User: How can a small helical binder grip a site where exposed loop backbone and acidic side chains lie beside hydrophobic strand residues? Any polar group it buries needs a partner to replace water. The target is a bacterial restriction endonuclease, and the minibinder has 73 residues.

Target sequence: MANRSPEQGLIDEFVAHLKQHKDDNLRIETVINTSCKSKNYADVEFRSAANLHWVIEAKSDESKDRHNTIHKIFGELLKETGKTSRSDCCYAILIPESAVGFYSRAFQSIAREKFLGFGELIPIDTVFTSSATGIGQLSWESLYDDYKP

Starting binder: MEFKKVQYARDEEGFRKVLEQFKEELEEALENGASEEELKEFKTIANVIQYKVWVRGFPDVEKRAKAALEKLA

This is the structural model for those sequences.
């Protein structure tokens, strides 16, 4: 427990919430992968009770170089969607609830049109947040717009 | 039957077109005696469409997707 990475801790917390989730679109039916160290799968990959195939990249905000971590998420998303694209897939990122403002502010250094276009290209269907008390969802656009200068 | 178009829809009109094609294909499949496995695939795609349009805030298309789901139940 104490020795796992912050990113794995975020994933484990999120997965625990999903296993008991009331929404069949989100509740885990079959785990495919929940390890951030896997080379063959997204950080969180599962089939929901509604049979949606979820492909999710997770990013914590605990890294010593948080800005490099942010930049990597774009490459990871592009790589994951470039491997397979099936009509039953839903794509997302997962971040800590406490990090929404940080990621929003950091992403606002990118021109809005380019950021939104990236989300449509992948596609990114939702942004999951997780905390000890539960999970939340926001759109890719809402993530960008969350920070108010 | 091609459902990959759901991944390329970028706006409300795009999702509306995907849903209309989905409904036409479903109706044709039902007329031709769709297997239980085929109907499960249609239900999965309807769930995907409903979820994606709900997240995007397209309530007219979401209503139509939910209606399609009810017919598959």
């Amino acid at each position: 427990m104490a020795n796992r990475s912050p990113e794995q801790g975020l994933i484990d917390e999120f997965v625990a919430h999903l296993k008991q989730h009331k929404d069949d679109n989100l509740r885990i039916e079959t785990v495919i992968n929940t390890s951030c160290k896997s080379k063959n799968y997204a950080d969180v990959e599962f089939r929901s009770a509604a049979n949606l195939h979820w492909v999710i990249e997770a990013k914590s905000d605990e890294s010593k170089d948080r800005h490099n971590t942010i930049h990597k998420i774009f490459g990871e998303l592009l790589k994951e969607t470039g491997k397979t694209s099936r009509s039953d897939c839903c794509y997302a990122i997962l971040i800590p609830e406490s990090a929404v403002g940080f990621y929003s502010r950091a992403f606002q250094s990118i021109a809005r049109e380019k950021f939104l276009g990236f989300g449509e290209l992948i596609p990114i269907d939702t942004v999951f947040t997780s905390s000890a008390t539960g999970i939340g969802q926001l759109s890719w656009e809402s993530l960008y717009d969350d920070y108010k200068p | 039957m091609e459902f990959k178009k759901v991944q390329y829809a970028r706006d409300e009109e795009g999702f509306r077109k995907v849903l209309e094609q989905f409904k036409e294909e479903l109706e044709e499949a039902l007329e031709n005696g769709a297997s239980e496995e085929e109907l499960k695939e249609f239900k999965t795609i309807a769930n995907v469409i409903q979820y994606k349009v709900w997240v995007r805030g397209f309530p007219d298309v979401e209503k139509r997707a939910k209606a399609a789901l009810e017919k598959l139940a």

Expert: Shape and polarity have to be weighed together. The structures and binding effects here, however plausible, are computed rather than measured. Each trial edits the current lead, meaning the best binder so far.

User: What does Phe15Tyr do? Phe15, in helix 2, has no lasting target contact.

Expert: It ranks worse than the start. Tyr15 makes no steady contact either, and binder Val6 loses its packing against target Ser87. The link is unclear.

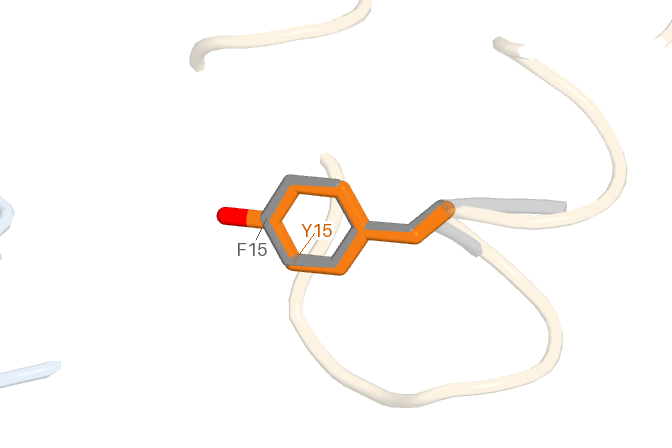
Phe15Tyr, with the old side chain gray and the new orange; target residues, blue elsewhere, are too distant to appear. Dashes in these pictures mark polar contacts in a single prediction; the text counts only contacts that most of the models share.

User: And Phe3Val/Lys4Arg? Loop residue Phe3 grazes target Ser87, while Lys4 in helix 1 brushes target Ser85 and Ser87.

Expert: Predicted affinity falls. Both new residues make backbone hydrogen bonds with Ser87, but binder Gln7 loses its bond to the target's Cys89 backbone, possibly a poor trade.

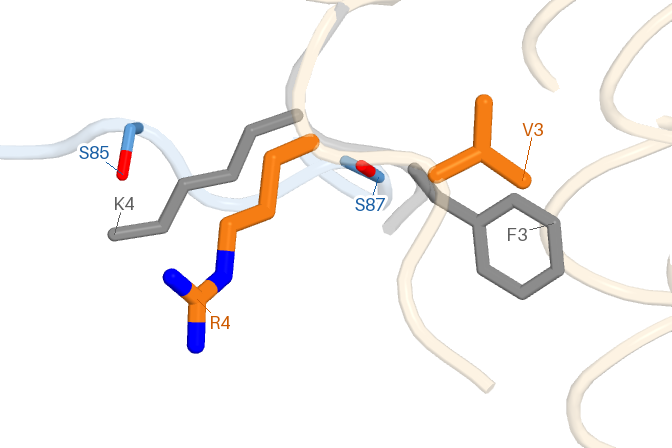
Phe3Val/Lys4Arg beside target Ser85 and Ser87.

User: What about Gln7Trp/Asn47Ser? Gln7, in helix 1, rests against target Arg86 and hydrogen-bonds to the Arg86 and Cys89 backbone. Asn47, in helix 3, bonds to the backbone of target Ala50.

Expert: The pair ranks far worse, with no reliable binding geometry. Losing either amide could break those bonds, but the effects cannot be separated.

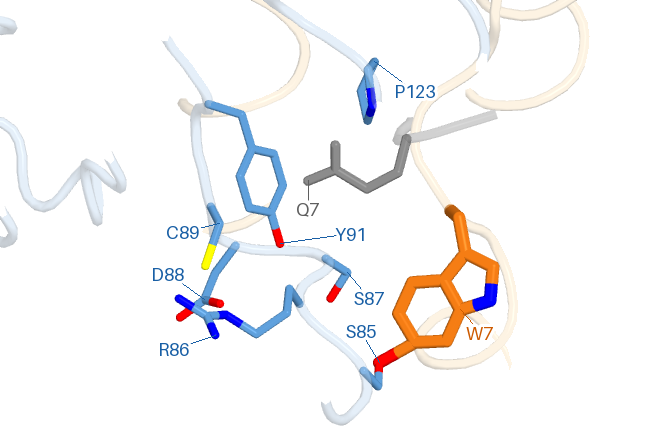
Gln7Trp with target Arg86, Cys89 and their neighbours.

User: How does Gln7Asn/Tyr51Phe fare? Besides shortening Gln7, it alters a helix 3 ring that lies against target Asn25, Leu26, Leu52 and Trp54 and hydrogen-bonds to Gln137.

Expert: Predicted affinity falls steeply, and the binder's placement is uncertain. The shorter amide, the missing hydroxyl or both may be responsible.

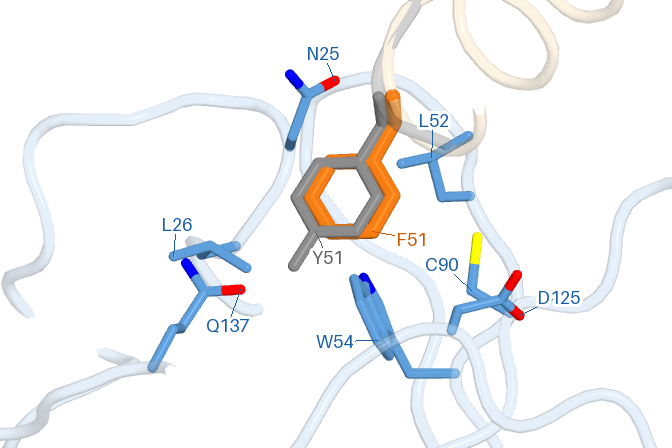
Tyr51Phe among target Leu26, Leu52, Trp54 and Gln137.

User: Thr44 in helix 3 touches target Asn51 and hydrogen-bonds to it. What happens with Thr44Arg?

Expert: It is predicted to diminish binding. No trustworthy pose emerges, though arginine may be too long for this close polar contact.

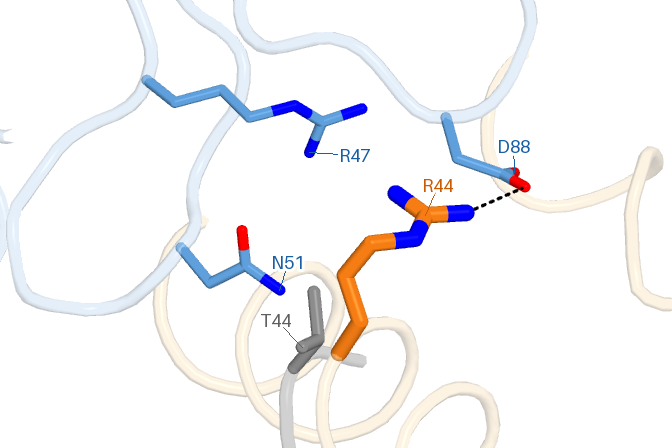
Thr44Arg near target Arg47, Asn51 and Asp88.

User: And Gln7Ile/Val48Leu? It changes the backbone-binding glutamine and a helix 3 valine nestled against target Leu52 and Asp88.

Expert: This ranks far worse and cannot be placed confidently. Isoleucine's side chain cannot hydrogen-bond, and leucine might crowd its neighbours; either could matter.

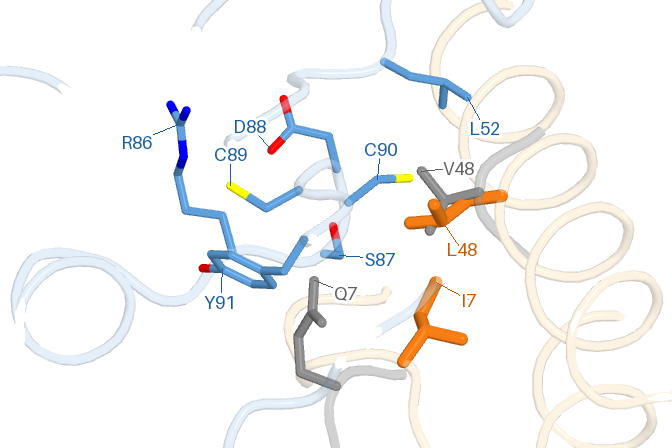
Gln7Ile/Val48Leu with target Leu52, Arg86, Asp88 and Cys89.

User: What of Asn47Phe alone, replacing the partner of the target's Ala50 backbone?

Expert: Predicted affinity falls sharply, leaving no dependable pose. The position probably suits a small polar group more than a bulky ring.

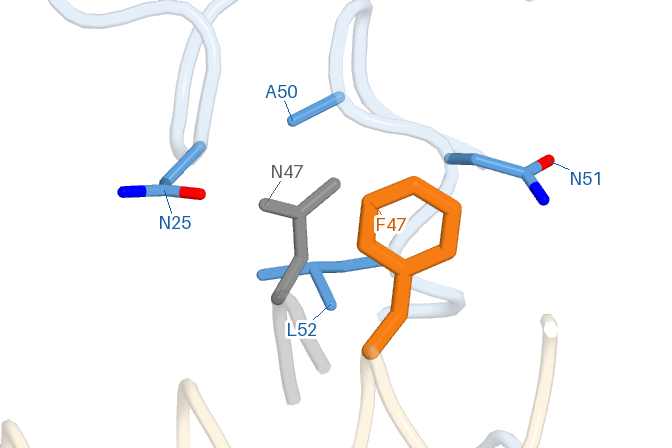
Asn47Phe beside target Asn25, Ala50, Asn51 and Leu52.

User: How about Lys4Ser, where the lysine only skims target Ser85 and Ser87?

Expert: It ranks better and becomes the current lead. Ser4 just grazes Ser87, and binder Val6 stops packing there, so the contacts do not explain the gain.

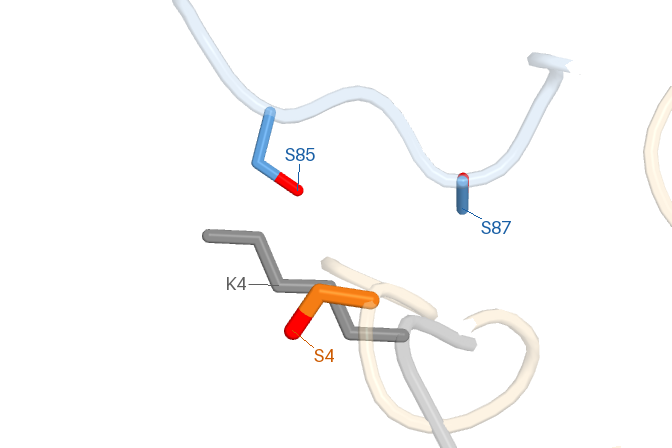
Lys4Ser near target Ser85 and Ser87.

User: With Ser4 in place, what does Gln7Asn do? Gln7 still bonds to the target backbone at Arg86 and Cys89.

Expert: It is predicted to diminish binding greatly, and the complex is poorly defined. Asparagine keeps the amide but is one carbon shorter, which suggests that reach matters.

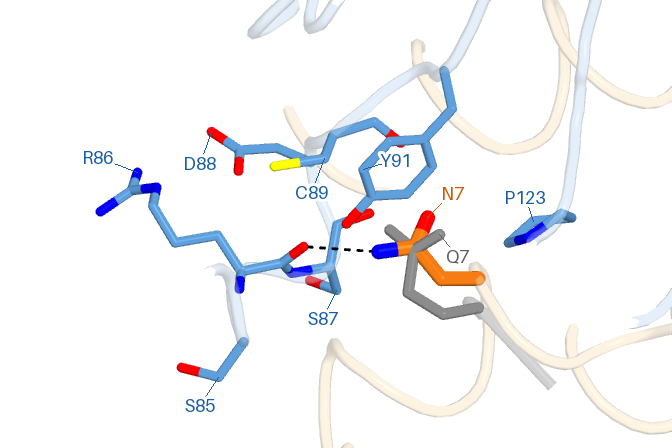
Gln7Asn beside the target stretch from Ser85 to Cys89.

User: And Gln7Val/Ile45Ala? Along with that glutamine, it changes a helix 3 residue leaning on target Ser87.

Expert: The variant ranks far worse, without a credible pose. Lost hydrogen bonds and reduced packing could both contribute.

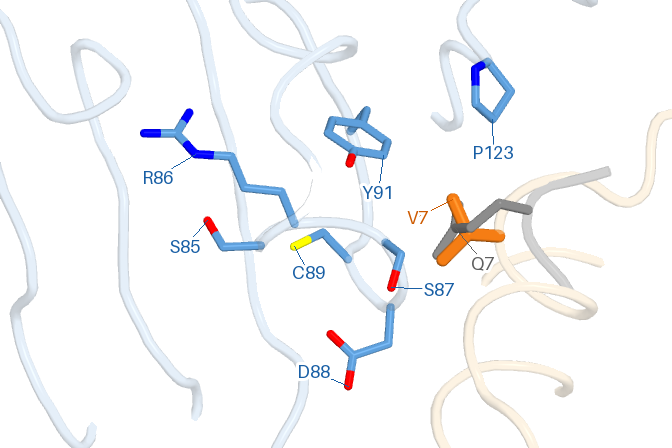
Gln7Val with target Arg86, Ser87 and Cys89.

User: Phe58 sits in a binder loop with no steady hold on the target. What follows from Phe58Tyr?

Expert: Predicted affinity rises, so Tyr58 joins Ser4 in the current lead. It makes no lasting target contact either, but binder Val6 again meets target Ser87, and binder Arg56 gains a salt bridge to target Asp125. The benefit may be indirect.

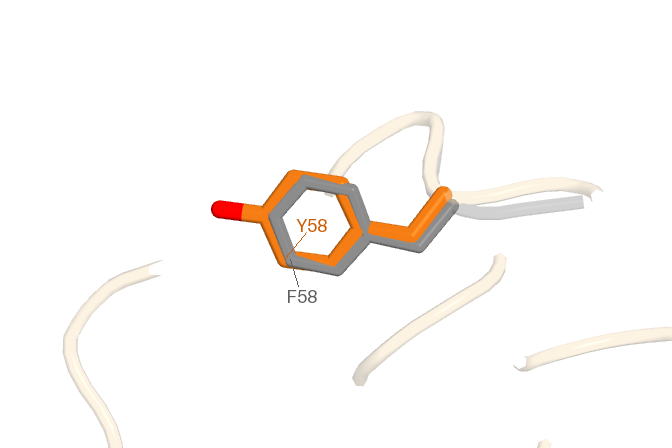
Phe58Tyr, with no target residue near enough to draw.

User: On this background, how does Gln7Asn fare? The glutamine's partners remain target Arg86 and Cys89.

Expert: It ranks far worse, again with an unresolved placement. Tyr58 apparently cannot compensate for the shorter side chain.

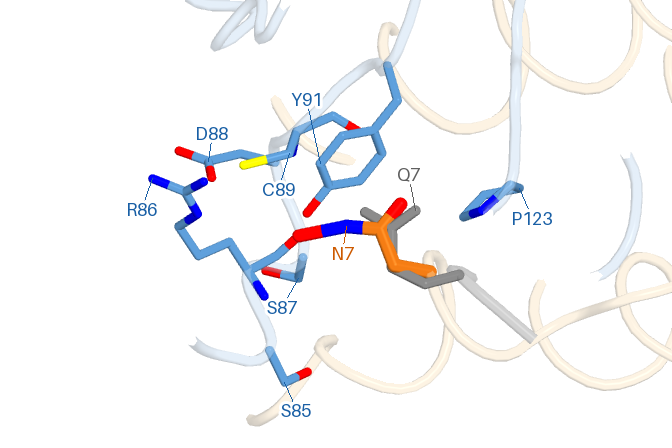
Gln7Asn near target Arg86, Cys89, Tyr91 and Pro123.

User: What about Phe15Tyr/Val55Met? Phe15 has no stable target contact, and Val55 in helix 3 lightly touches target Asp125 and Gln137.

Expert: Together they are predicted to boost binding, and both enter the current lead. Met55 lies across target Thr126, Gln137, Leu138 and Ser139, while Tyr15 brushes target Glu120 and Asp125. Binder Tyr51, Trp54 and Arg56 gain packing against target Thr126, Gln137 and Glu120, respectively. Long, flexible methionine plausibly covers the strand surface better. Phe15Tyr alone ranks worse on the starting binder, but Val55Met is not isolated, so the credit stays with the pair.

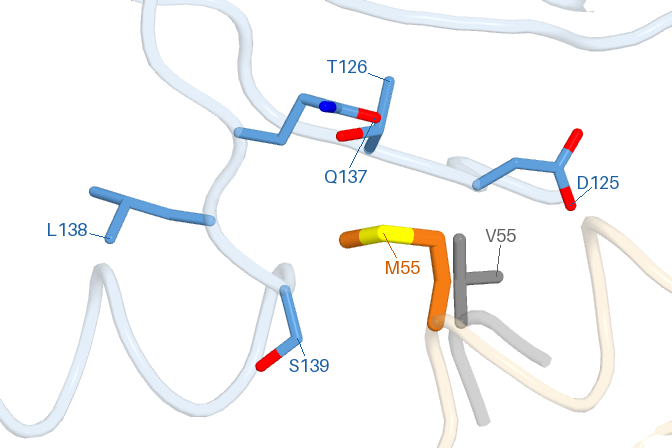
Val55Met with target Asp125, Thr126, Gln137, Leu138 and Ser139.

User: And Phe3Thr, in the loop where phenylalanine scarcely reaches target Ser87?

Expert: Predicted affinity falls a long way. Thr3 has no persistent contact. Binder Gln7 rests against target Ser85, Arg86 and Ser87 but loses its backbone bonds, and binder Thr44 loses its bond to target Asn51. The phenyl ring may help position these polar groups.

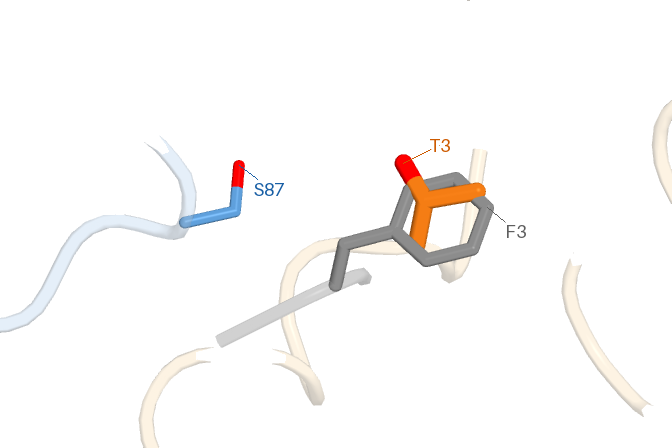
Phe3Thr beside target Ser87.

User: What does Tyr51Ala do? The tyrosine now covers target Asn25, Leu26, Leu52, Trp54 and Thr126, and bonds to Gln137.

Expert: It ranks far worse. Ala51 reaches only Leu52. Binder Phe3 and Gln7 gain contacts with target Ser87, but Val6 and Ile45 lose theirs, and binder Thr44 loses packing against target Asn51. Removing the ring probably leaves a gap and shifts the binder.

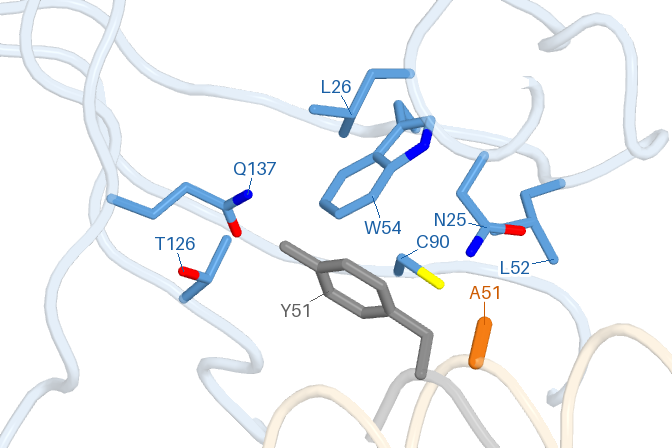
Tyr51Ala among target Leu26, Leu52, Trp54, Thr126 and Gln137.

User: How about Gln7Leu/Arg10Lys? Gln7 holds the target's Arg86 and Cys89 backbone, while loop residue Arg10 lies against target Glu120 and Leu121.

Expert: The pair is predicted to diminish binding severely, with no convincing arrangement. Leucine's lack of an amide fits the other Gln7 results, although lysine may also contribute.

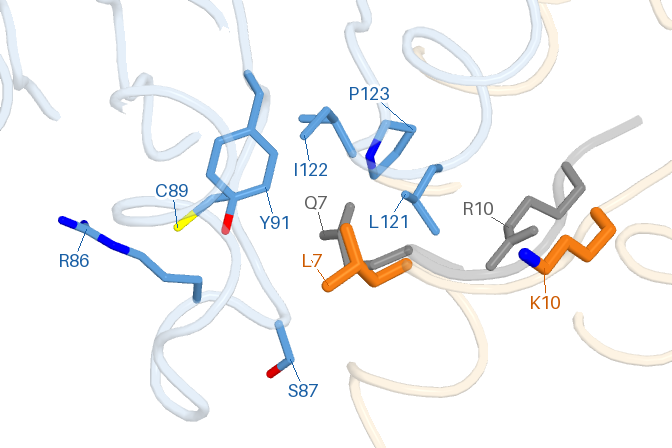
Gln7Leu/Arg10Lys with target Arg86, Cys89 and Leu121.

User: Arg56 in helix 3 packs against target Glu120 and Asp125, forming salt bridges with both. What happens with Arg56Glu?

Expert: Predicted affinity falls heavily. The pose is uncertain, but repulsion between glutamate and those carboxylates is a likely cause.

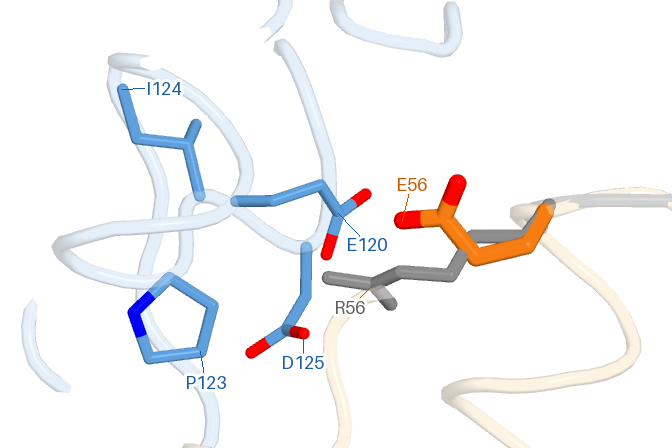
Arg56Glu laid onto the earlier design's pose, near target Glu120, Pro123, Ile124 and Asp125.

User: And Asn47Ile/Trp54Leu? Asn47 bonds to the target's Ala50 backbone, and the binder's Trp54, in helix 3, rests on target Gln137.

Expert: This ranks far worse. Ile47 touches target Leu52 in place of that bond, and Leu54 has no steady partner. Binder Gln7 loses its bond to target Cys89, while binder Thr44 and Tyr51 lose packing against target Asn51 and Thr126, respectively. Either edit might unsettle the interface.

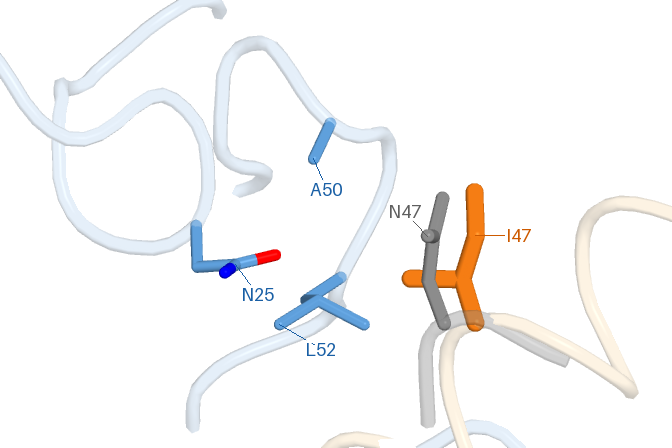
Asn47Ile beside target Asn25, Ala50 and Leu52.

User: Which design is best overall?

Expert: The binder carrying Lys4Ser/Phe15Tyr/Val55Met/Phe58Tyr. It ranks far better than the start, and its interface is predicted with confidence.

Final binder: MEFSKVQYARDEEGYRKVLEQFKEELEEALENGASEEELKEFKTIANVIQYKVWMRGYPDVEKRAKAALEKLA

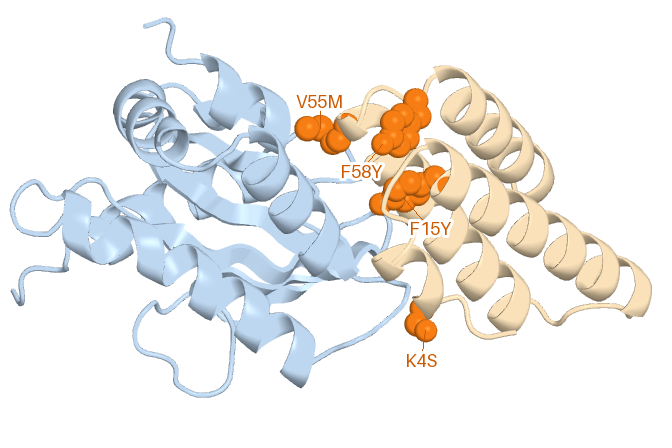
The whole final complex, with the target pale blue, the binder pale orange and side chains that differ from the start as orange spheres.

User: What does this target want from a binder?

Expert: The predictions favor glutamine at binder position 7, apparently because its amide reaches the target backbone at Arg86 and Cys89. Along helix 3, they favor compact polar residues, Thr44 and Asn47, facing target Asn51 and Ala50, and the large ring of Tyr51 over target Leu26, Leu52 and Trp54. Flexible Met55 covers the surface around target Thr126 and Leu138, and is favored together with Tyr15.

Positive charge suits the acidic patch: binder Arg56 pairs with target Glu120 and Asp125, and binder Lys52, never edited, also pairs with Asp125. Binder Val6, Arg10, Ile45, Val48 and Trp54 supply packing whose individual worth is untested, while Ser4 and Tyr58 help the ranking with little or no direct contact.

The predictions argue against shortening Gln7 or making it hydrophobic, placing bulky residues at 44 or 47, stripping the ring from Tyr51, reversing the charge at 56, and shrinking Phe3, even though it hardly meets the target.